Edit by Edit: A Small Helical Binder on S-Adenosylmethionine Decarboxylase

The target is the S-adenosylmethionine decarboxylase proenzyme from Marinilabiliaceae, and the sequence used here may be one domain of it: MKEIQHKHLPPQIFNLKAWVVLVDESQLQKIFSDILSRAGFNVLDYSSHQFPVNGFSAFWLLAESHLAIHTFTNSGWCYVELSSCNKEKAFRFKELVKEALVKVTWDDEIKCSEPNTQYS

The binder is a 92-residue minibinder, and its starting sequence is: GLSEEDLKRIFLYQLASLNRSFRFAYRRLASALPDDDDEDEEEELAPQILKYLRKSLKKLLKKFKKMGGDAEDVEEYIEDAFDAFVDAIRRR

Co-folded model of the target and the binder:
């Protein structure tokens, strides 16, 4: 007799990429930390690093995700990449970014991604 | 609960995502330097980005281990990611 067997589902990873017109670290840290909290992410750690050229990077370690941003001060843009295992929080993050920032260009839809070792 | 395989899959995706993000950032920062006067700054950019990537991946690995992941299962991929990063920012 075969038991009813639920097919296990691999975890889904939602990747959100965006460009925003803001390069000030203090404002970016405040805005994204607030957005992450309001989207329901549990922020475990924040760090940043200023490079010798015009820009910095920042990293938020989240309980189930991470957020990375990179600024390019000479162009006035910040690249934003969220990697989340939680679909609802990722979608809410996207909506809160739209509310908080005026000029946002979305690079990709939120979609399920599989692990890979391709570094392009 | 996530299985060990699920934890590994999530970690490997996050490793690749961070590596790609920092590689992209390096290329944009390096391309913004004036050609001749900032060569010393360009030479320092790569080690600083790599140092910060190592720090960020170390935090991801710490979280992976805290959730029950086995660091030995992913050690090879971490080294491959750093090798790929160095190759991607190779000199002219």
């Amino acid at each position: 007799m075969k038991e009813i067997q639920h097919k296990h589902l691999p975890p889904q990873i939602f990747n959100l990429k965006a460009w925003v017109v803001l390069v000030d670290e203090s404002q970016l840290q405040k805005i994204f930390s607030d957005i992450l909290s309001r989207a329901g992410f549990n922020v475990l750690d924040y760090s940043s690093h200023q490079f010798p050229v015009n820009g910095f990077s920042a990293f938020w370690l989240l309980a189930e995700s991470h957020l990375a941003i990179h600024t390019f001060t000479n162009s006035g843009w910040c690249y934003v990449e969220l990697s989340s295992c939680n679909k609802e929080k990722a979608f809410r993050f996207k909506e809160l970014v739209k509310e908080a920032l005026v000029k946002v260009t979305w690079d990709d839809e939120i979609k399920c991604s599989e692990p890979n070792t391709q570094y392009s | 609960g996530l299985s060990e395989e699920d934890l590994k899959r999530i970690f490997l995706y996050q490793l690749a995502s961070l590596n790609r993000s920092f590689r992209f950032a390096y290329r944009r920062l390096a391309s913004a330097l004036p050609d001749d006067d900032d060569e010393d700054e360009e030479e320092e950019l790569a080690p600083q980005i790599l140092k910060y990537l190592r720090k960020s991946l170390k935090k991801l690995l710490k979280k992976f281990k805290k959730m029950g992941g086995d660091a030995e299962d992913v050690e090879e991929y971490i080294e491959d990611a750093f090798d790929a990063f160095v190759d991607a920012i190779r000199r002219r």

Every structure and every verdict below is computed, not measured, so whether any of these designs really binds is unknown.

Please excuse the basic question, but what does Q to L at position 48 do to affinity for the target? It is predicted to reduce it, and by a lot. The comparison is with the baseline, meaning the best design so far, which at this point is the starting design. Q48 sits on the binder's second helix, where it hydrogen-bonds to the target's H49 and rests against the target's F51 and P52. Leucine is about as large and could still suit F51 and P52, but it cannot hydrogen-bond to H49. That loss is a likely reason for the drop, though the model finds no reliable placement for the variant, so its new contacts can't be read. The baseline keeps Q48.

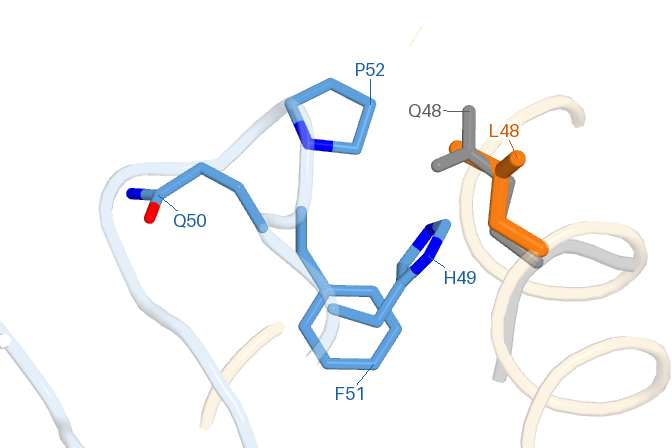
Close-up of Q48L, with the old side chain in gray, the new one in orange and the target's H49, Q50, F51 and P52 in blue. In every panel, a dashed line is a polar contact in that particular model; a bond that most other predictions lack is treated as absent in the text.

Could you kindly advise me whether Q to N at position 14 weakens or strengthens the grip of this binder on the target? The prediction is that it weakens it. Q14 is on the binder's first helix, against the target's H66. Asparagine carries the same amide group on a shorter side chain, so the chemistry is kept and the reach is not. Reach is therefore the natural suspect, but only a suspect, because the variant's pose is too uncertain to show what N14 does. Q14 stays in the baseline.

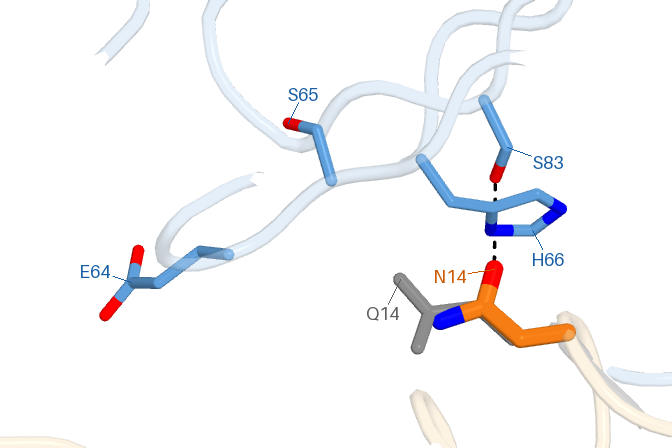
Close-up of Q14N with the target's E64, S65, H66 and S83.

If the F to H at position 24 variant were made, would it lose grip on the target? Yes, its grip is expected to loosen. F24, on the first helix, lies against three aromatic residues of the target: W19, F72 and Y79. Histidine is also a flat ring, but it is smaller and much more polar, and that polarity probably suits such greasy surroundings poorly. The model does not place this variant with any certainty, so the old contacts are the only guide. The baseline keeps F24.

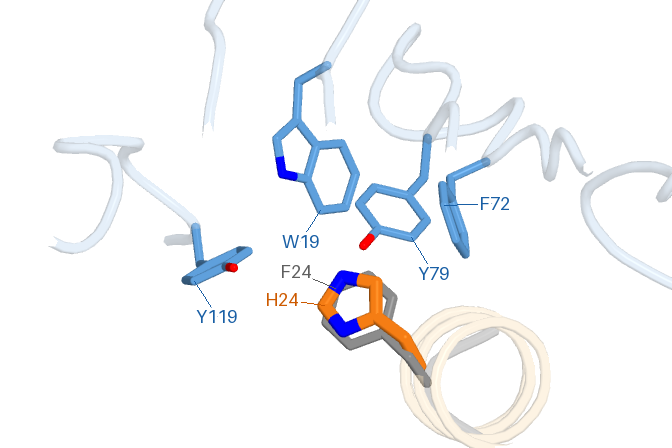
Close-up of F24H with the target's W19, F72, Y79 and Y119.

Does the N to L at position 19 variant lose affinity for the target? Yes, affinity is predicted to be lost. N19 is on the first helix, yet in the baseline it has no lasting contact with the target. The edit swaps a polar side chain for a greasy one, and the model then fails to settle on a trustworthy pose. Nothing in the contacts explains the drop, and it is better to leave it unexplained. What the variant does show is that a position without target contacts is not automatically free to change. N19 stays.

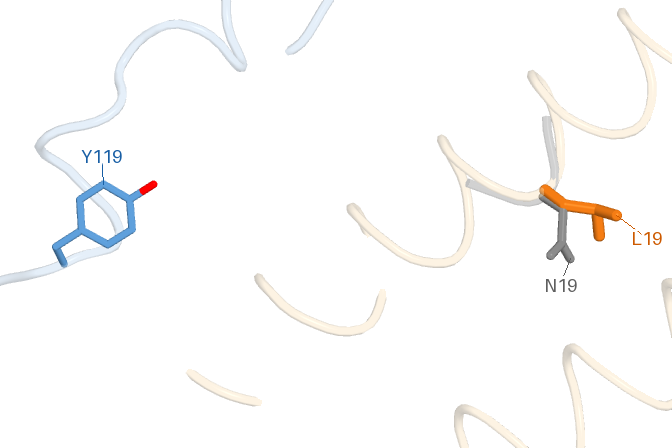
Close-up of N19L with the target's Y119.

Classify the effect of Y to S at position 52 on interface affinity: enhancing, neutral, or detrimental? Detrimental, and strongly so, by the model's reckoning. Y52 is one of the busiest residues on the second helix. It rests against the target's S47, S48, H49 and S57, and it hydrogen-bonds to S47 and to the backbone of S47 and F59. Serine keeps a hydroxyl but gives up the whole aromatic ring, so most of the surface that covered those target residues is gone. That is the likely cause, although the variant has no dependable pose to confirm it. The baseline keeps Y52.

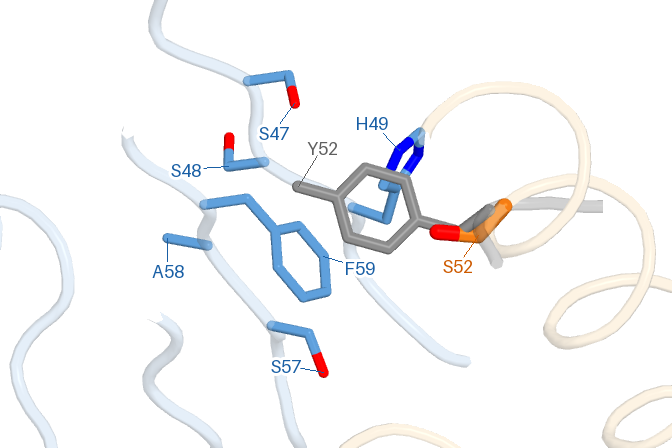
Close-up of Y52S with the target's S47, S48, H49, S57, A58 and F59.

Please excuse the basic question, but what does K to H at position 59 do to affinity for the target? It is predicted to reduce it. K59, on the second helix, forms a salt bridge with the target's D45, hydrogen-bonds to S47 and lies along F59. Lysine is long and reliably positive. Histidine is shorter and mostly uncharged at neutral pH, so the pairing with D45 probably suffers. The modelled pose of the variant is too unsure to check that directly. K59 stays in the baseline.

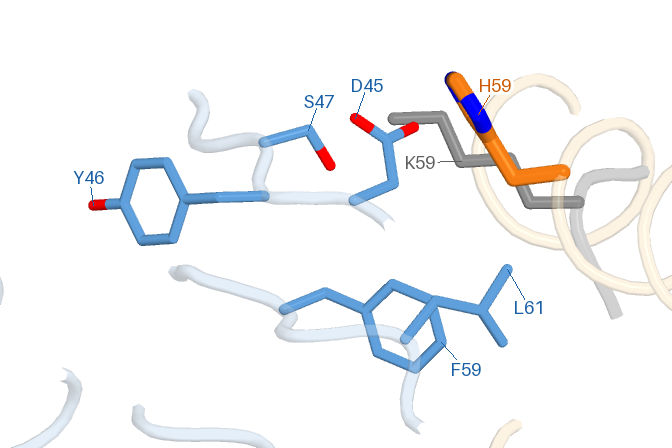
Close-up of K59H with the target's D45, Y46, S47, F59 and L61.

Could you kindly advise me whether F to L at position 24 weakens or strengthens the grip of this binder on the target? The model says it strengthens it. This is the first-helix position beside the target's W19, F72 and Y79, and L24 touches the same three residues that F24 did. Leucine is smaller than phenylalanine and not aromatic, but it is just as much at home among greasy neighbors, which fits with histidine having done worse here. Why leucine should beat phenylalanine is not visible in the contacts, since the list is unchanged. The edit is carried forward, so the baseline now has L24.

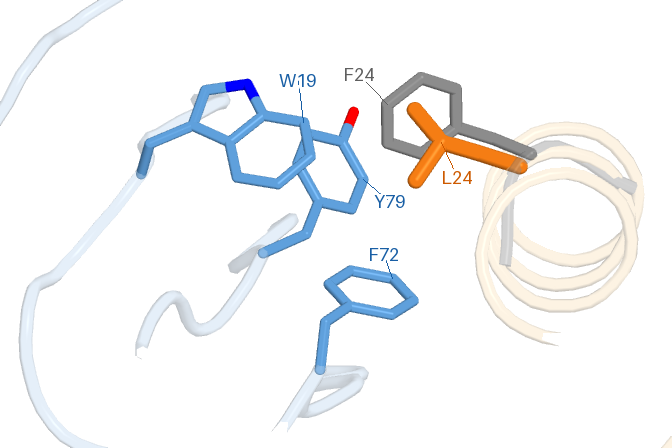
Close-up of F24L with the target's W19, F72 and Y79.

If the Q to Y at position 14 variant were made, would it lose grip on the target? Yes, its grip is expected to loosen considerably. Q14 still lies against the target's H66 in the new baseline. Tyrosine is much bulkier than glutamine and replaces the flexible amide with a rigid ring, so a clash of size is a reasonable guess. The shorter asparagine was also predicted to be worse here, so both a smaller and a larger side chain have now lost to glutamine. No settled pose is available to show where Y14 would go. The baseline keeps Q14.

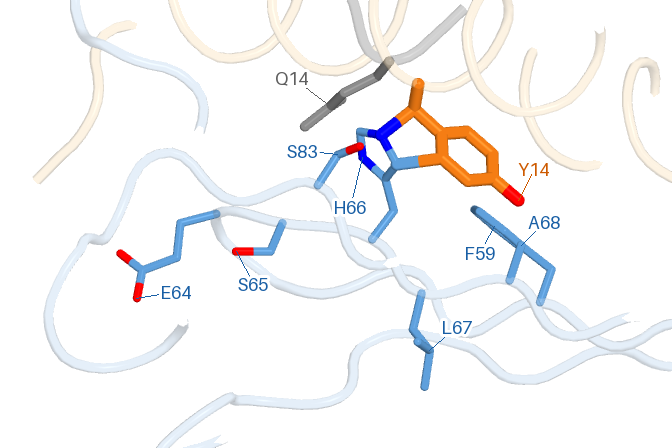
Close-up of Q14Y with the target's F59, E64, S65, H66, L67, A68 and S83.

Does the L to F at position 18 variant lose affinity for the target? Yes, a large loss of affinity is predicted. L18 is on the first helix, tucked against the target's F59 and H66. Phenylalanine is just as greasy, so loss of hydrophobic character can't be the problem. Its greater bulk may be, if there is little room beside F59 and H66. That remains an inference, because the model can't position the variant convincingly. L18 stays.

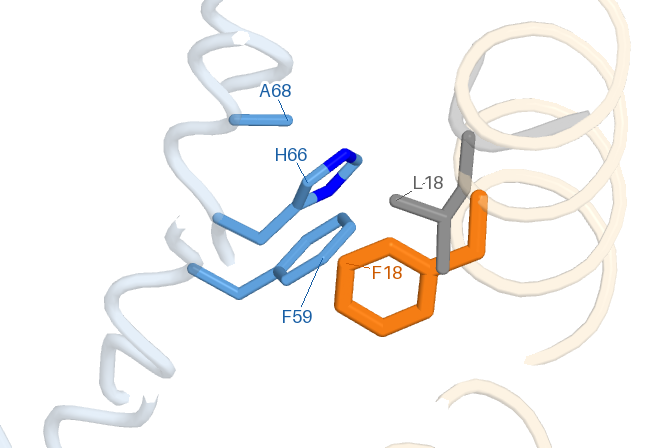
Close-up of L18F with the target's F59, H66 and A68.

Classify the effect of R to M at position 23 on interface affinity: enhancing, neutral, or detrimental? Detrimental, according to the prediction. R23, on the first helix, reaches the target's Y119, lying against it and hydrogen-bonding to its backbone. Methionine has no charge and no group to make that hydrogen bond, and in the model M23 has no stable contact with the target at all. Other contacts shift too. The binder's E44 now meets the target's P52, while the binder's Y52 loses a hydrogen bond to the backbone of S48 and its A81 loses touch with Y119. The missing link to Y119 is the simplest explanation, but those side effects may contribute. The baseline keeps R23.

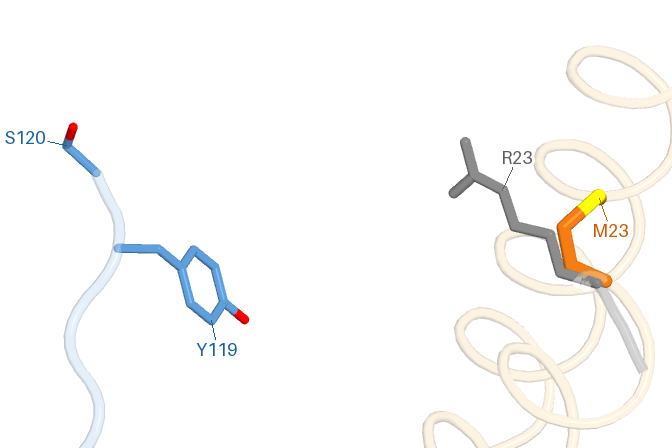
Close-up of R23M with the target's Y119 and S120.

Please excuse the basic question, but what does I to E at position 49 do to affinity for the target? It is predicted to reduce it sharply. I49 is a second-helix residue whose one target contact is F51, a greasy aromatic side chain. Glutamate puts a negative charge there, and a charge gains little from sitting beside such a residue. That mismatch probably accounts for the drop, even though the variant's own pose is not reliable. I49 stays in the baseline.

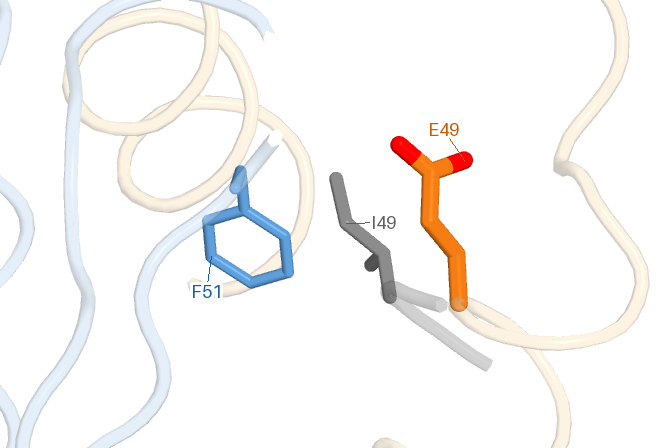
Close-up of I49E, the variant laid onto the earlier design's pose, with the target's F51.

Could you kindly advise me whether I to L at position 10 weakens or strengthens the grip of this binder on the target? The model has it weakening the grip, and by a wide margin. I10 is on the first helix, against the target's P11 and C85. Isoleucine and leucine have the same atoms in a different branching pattern, so neither size nor polarity separates them. Shape is the only difference left to blame, and the known contacts don't show why it should matter so much. With no trustworthy pose for L10, the size of the effect stays a puzzle. The baseline keeps I10.

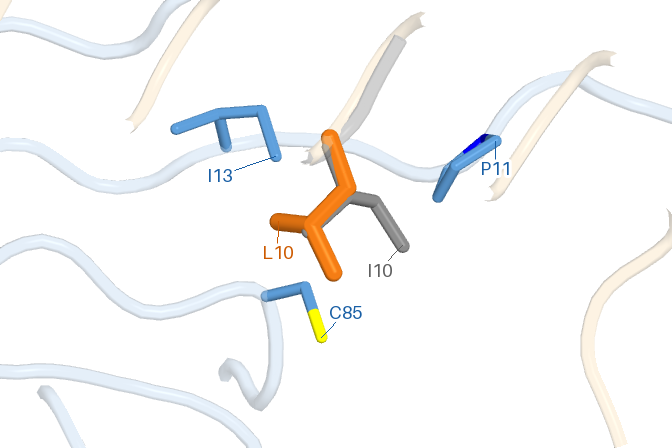
Close-up of I10L, the variant laid onto the earlier design's pose, with the target's P11, I13 and C85.

If the A to M at position 25 variant were made, would it lose grip on the target? Yes, its grip is expected to loosen greatly. A25 is a small first-helix residue lying against the target's H70. Methionine is greasy as well, but far longer, and the extra length may have nowhere to go where the helix runs close to the target. The model offers no firm pose that would show this crowding, so it is only the likeliest reading. A25 stays.

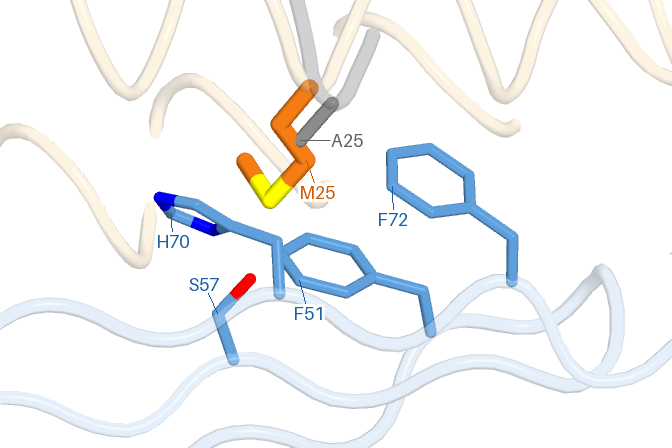
Close-up of A25M with the target's F51, S57, H70 and F72.

Does the K to Q at position 63 variant lose affinity for the target? No, it is predicted to gain affinity. K63 is on the second helix, among the target's L44, L61 and A63, and it also hydrogen-bonds to the backbone of L62 and S65. Q63 keeps the three greasy neighbors but gives up those hydrogen bonds. One plausible benefit is that glutamine brings no charge into a mostly greasy spot. Changes elsewhere may help too: the binder's I10 now touches the target's E64, and its Q14 touches S65 and hydrogen-bonds to that residue's backbone, while the binder's Y13 loses its contact with S113. The edit is carried forward, and the baseline now has L24 and Q63.

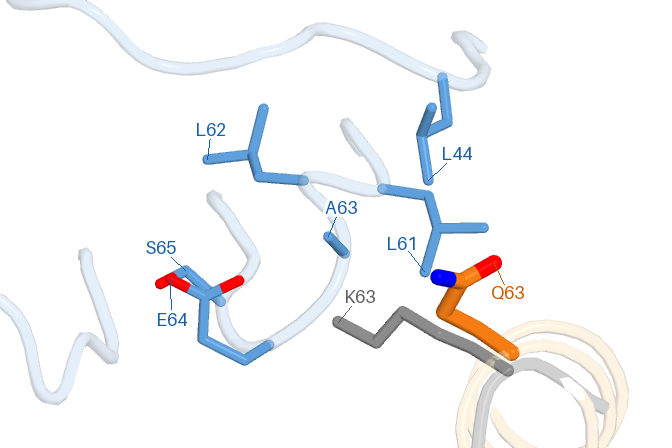
Close-up of K63Q with the target's L44, L61, L62, A63, E64 and S65.

Classify the effect of Y to F at position 52 on interface affinity: enhancing, neutral, or detrimental? Enhancing, in the model's estimate. The edit removes only the hydroxyl from this second-helix residue. With it go the hydrogen bonds to S47 and to the backbone of S47 and F59. The ring stays against the target's S47, S48, H49 and S57, and it now also touches A58 and F59. Since serine, which has a hydroxyl but no ring, was predicted to be far worse, the aromatic ring looks like the part that matters here. Two small contacts disappear elsewhere, between the binder's L45 and the target's P52 and between the binder's M67 and the target's A63. The edit is carried forward, so the baseline now has L24, F52 and Q63.

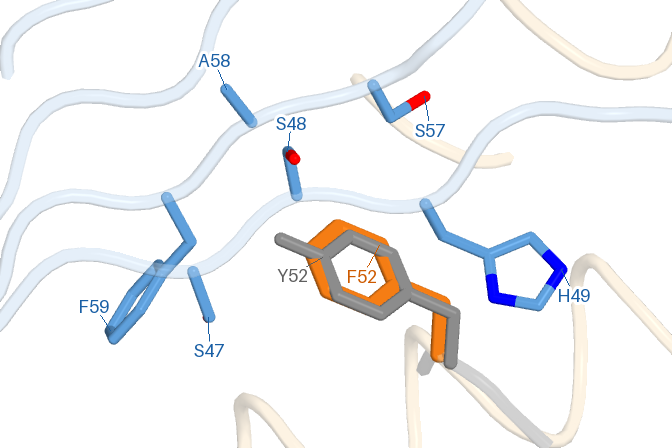
Close-up of Y52F with the target's S47, S48, H49, S57, A58 and F59.

Please excuse the basic question, but what does L to Y at position 2 do to affinity for the target? It is predicted to leave it about the same. L2 is in the loop at the start of the binder and has no steady contact with the target. Y2 does reach the target, touching E64 and C85, and the binder's M67 regains its contact with A63. So new contacts appear without any predicted benefit, a useful reminder that a longer contact list is not the same as a better binder. The edit is not carried forward.

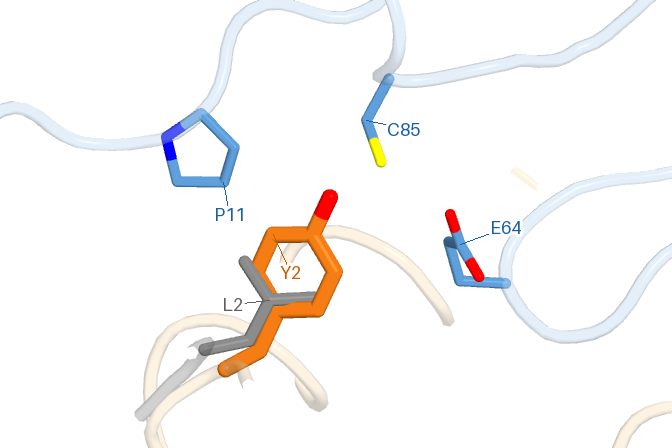
Close-up of L2Y with the target's P11, E64 and C85.

Could you kindly advise me whether L to M at position 60 weakens or strengthens the grip of this binder on the target? Neither: the predicted grip is essentially unchanged. L60, on the second helix, touches the target's F59 and H66, and M60 keeps only F59. Nearby, the binder's Q14 trades its hydrogen bond to the backbone of S65 for contacts with S83, including hydrogen bonds to that residue and to its backbone. Methionine and leucine are both greasy and similar in size, which fits the small effect. The baseline keeps L60.

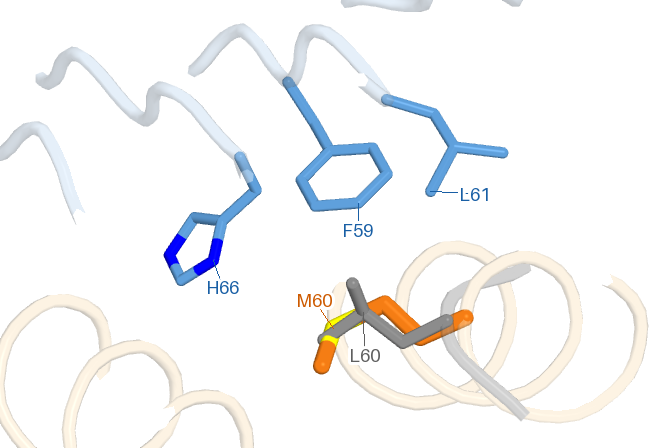
Close-up of L60M with the target's F59, L61 and H66.

If the L to V at position 18 variant were made, would it lose grip on the target? No, its grip is expected to stay about the same. V18 is slightly smaller than L18. It holds on to the target's H66 but no longer touches F59, while the binder's neighboring S17 picks up a hydrogen bond to H66. That new bond may offset the lost contact. Set beside the large predicted loss with phenylalanine, this suggests that the position accepts a little less bulk far more readily than more. The baseline keeps L18.

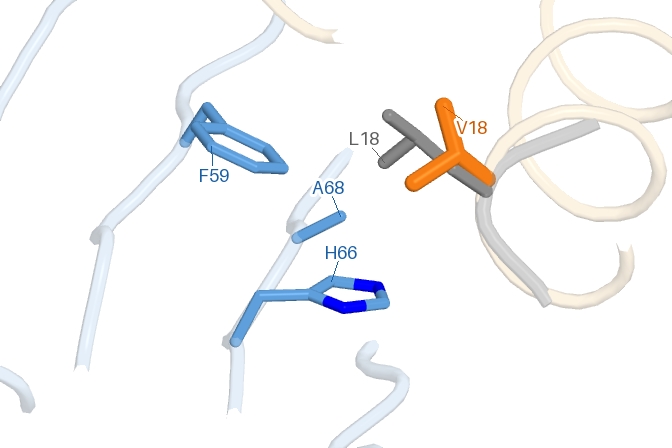
Close-up of L18V with the target's F59, H66 and A68.

The best design overall is therefore the starting sequence with three edits, F to L at position 24, K to Q at position 63 and Y to F at position 52, and it is predicted to bind far better than the start: GLSEEDLKRIFLYQLASLNRSFRLAYRRLASALPDDDDEDEEEELAPQILKFLRKSLKKLLKQFKKMGGDAEDVEEYIEDAFDAFVDAIRRR

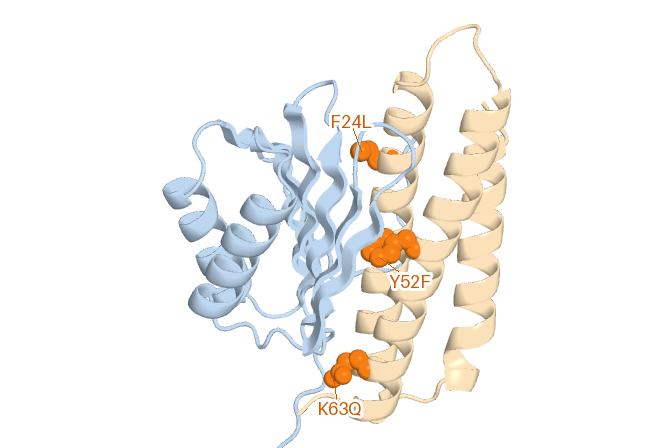
The whole final complex, with the target in pale blue, the binder in pale orange and the side chains that differ from the start as orange spheres.

So what does this target want from a binder? The predictions favor two helices that bring mostly greasy side chains to its aromatic residues, with a few polar or charged ones at particular spots. On the first helix, position 24 should be hydrophobic to sit among W19, F72 and Y79: leucine is favored over phenylalanine, and histidine does worse than either. Position 18 suits leucine or valine beside H66, but not phenylalanine. Position 25 is best left as a small alanine, and position 10 as isoleucine. Position 14 favors glutamine over both the shorter asparagine and the bulkier tyrosine.

On the second helix, position 52 wants an aromatic ring over S47, S48, H49 and S57, and phenylalanine is preferred to tyrosine. Position 49 should stay greasy against F51. Position 48 favors glutamine, which can hydrogen-bond to H49, and position 59 favors lysine, which can pair with D45. Position 63 favors uncharged glutamine over lysine, though shifts elsewhere may share in that gain.

What to avoid, as far as these predictions go, is a negative charge facing F51, extra bulk at positions 14, 18 and 25, and the loss of arginine at position 23, which reaches Y119. Position 19 deserves care as well, since leucine there is predicted to hurt for no visible reason. Positions 2 and 60 each accepted the single edit tried, with no predicted gain.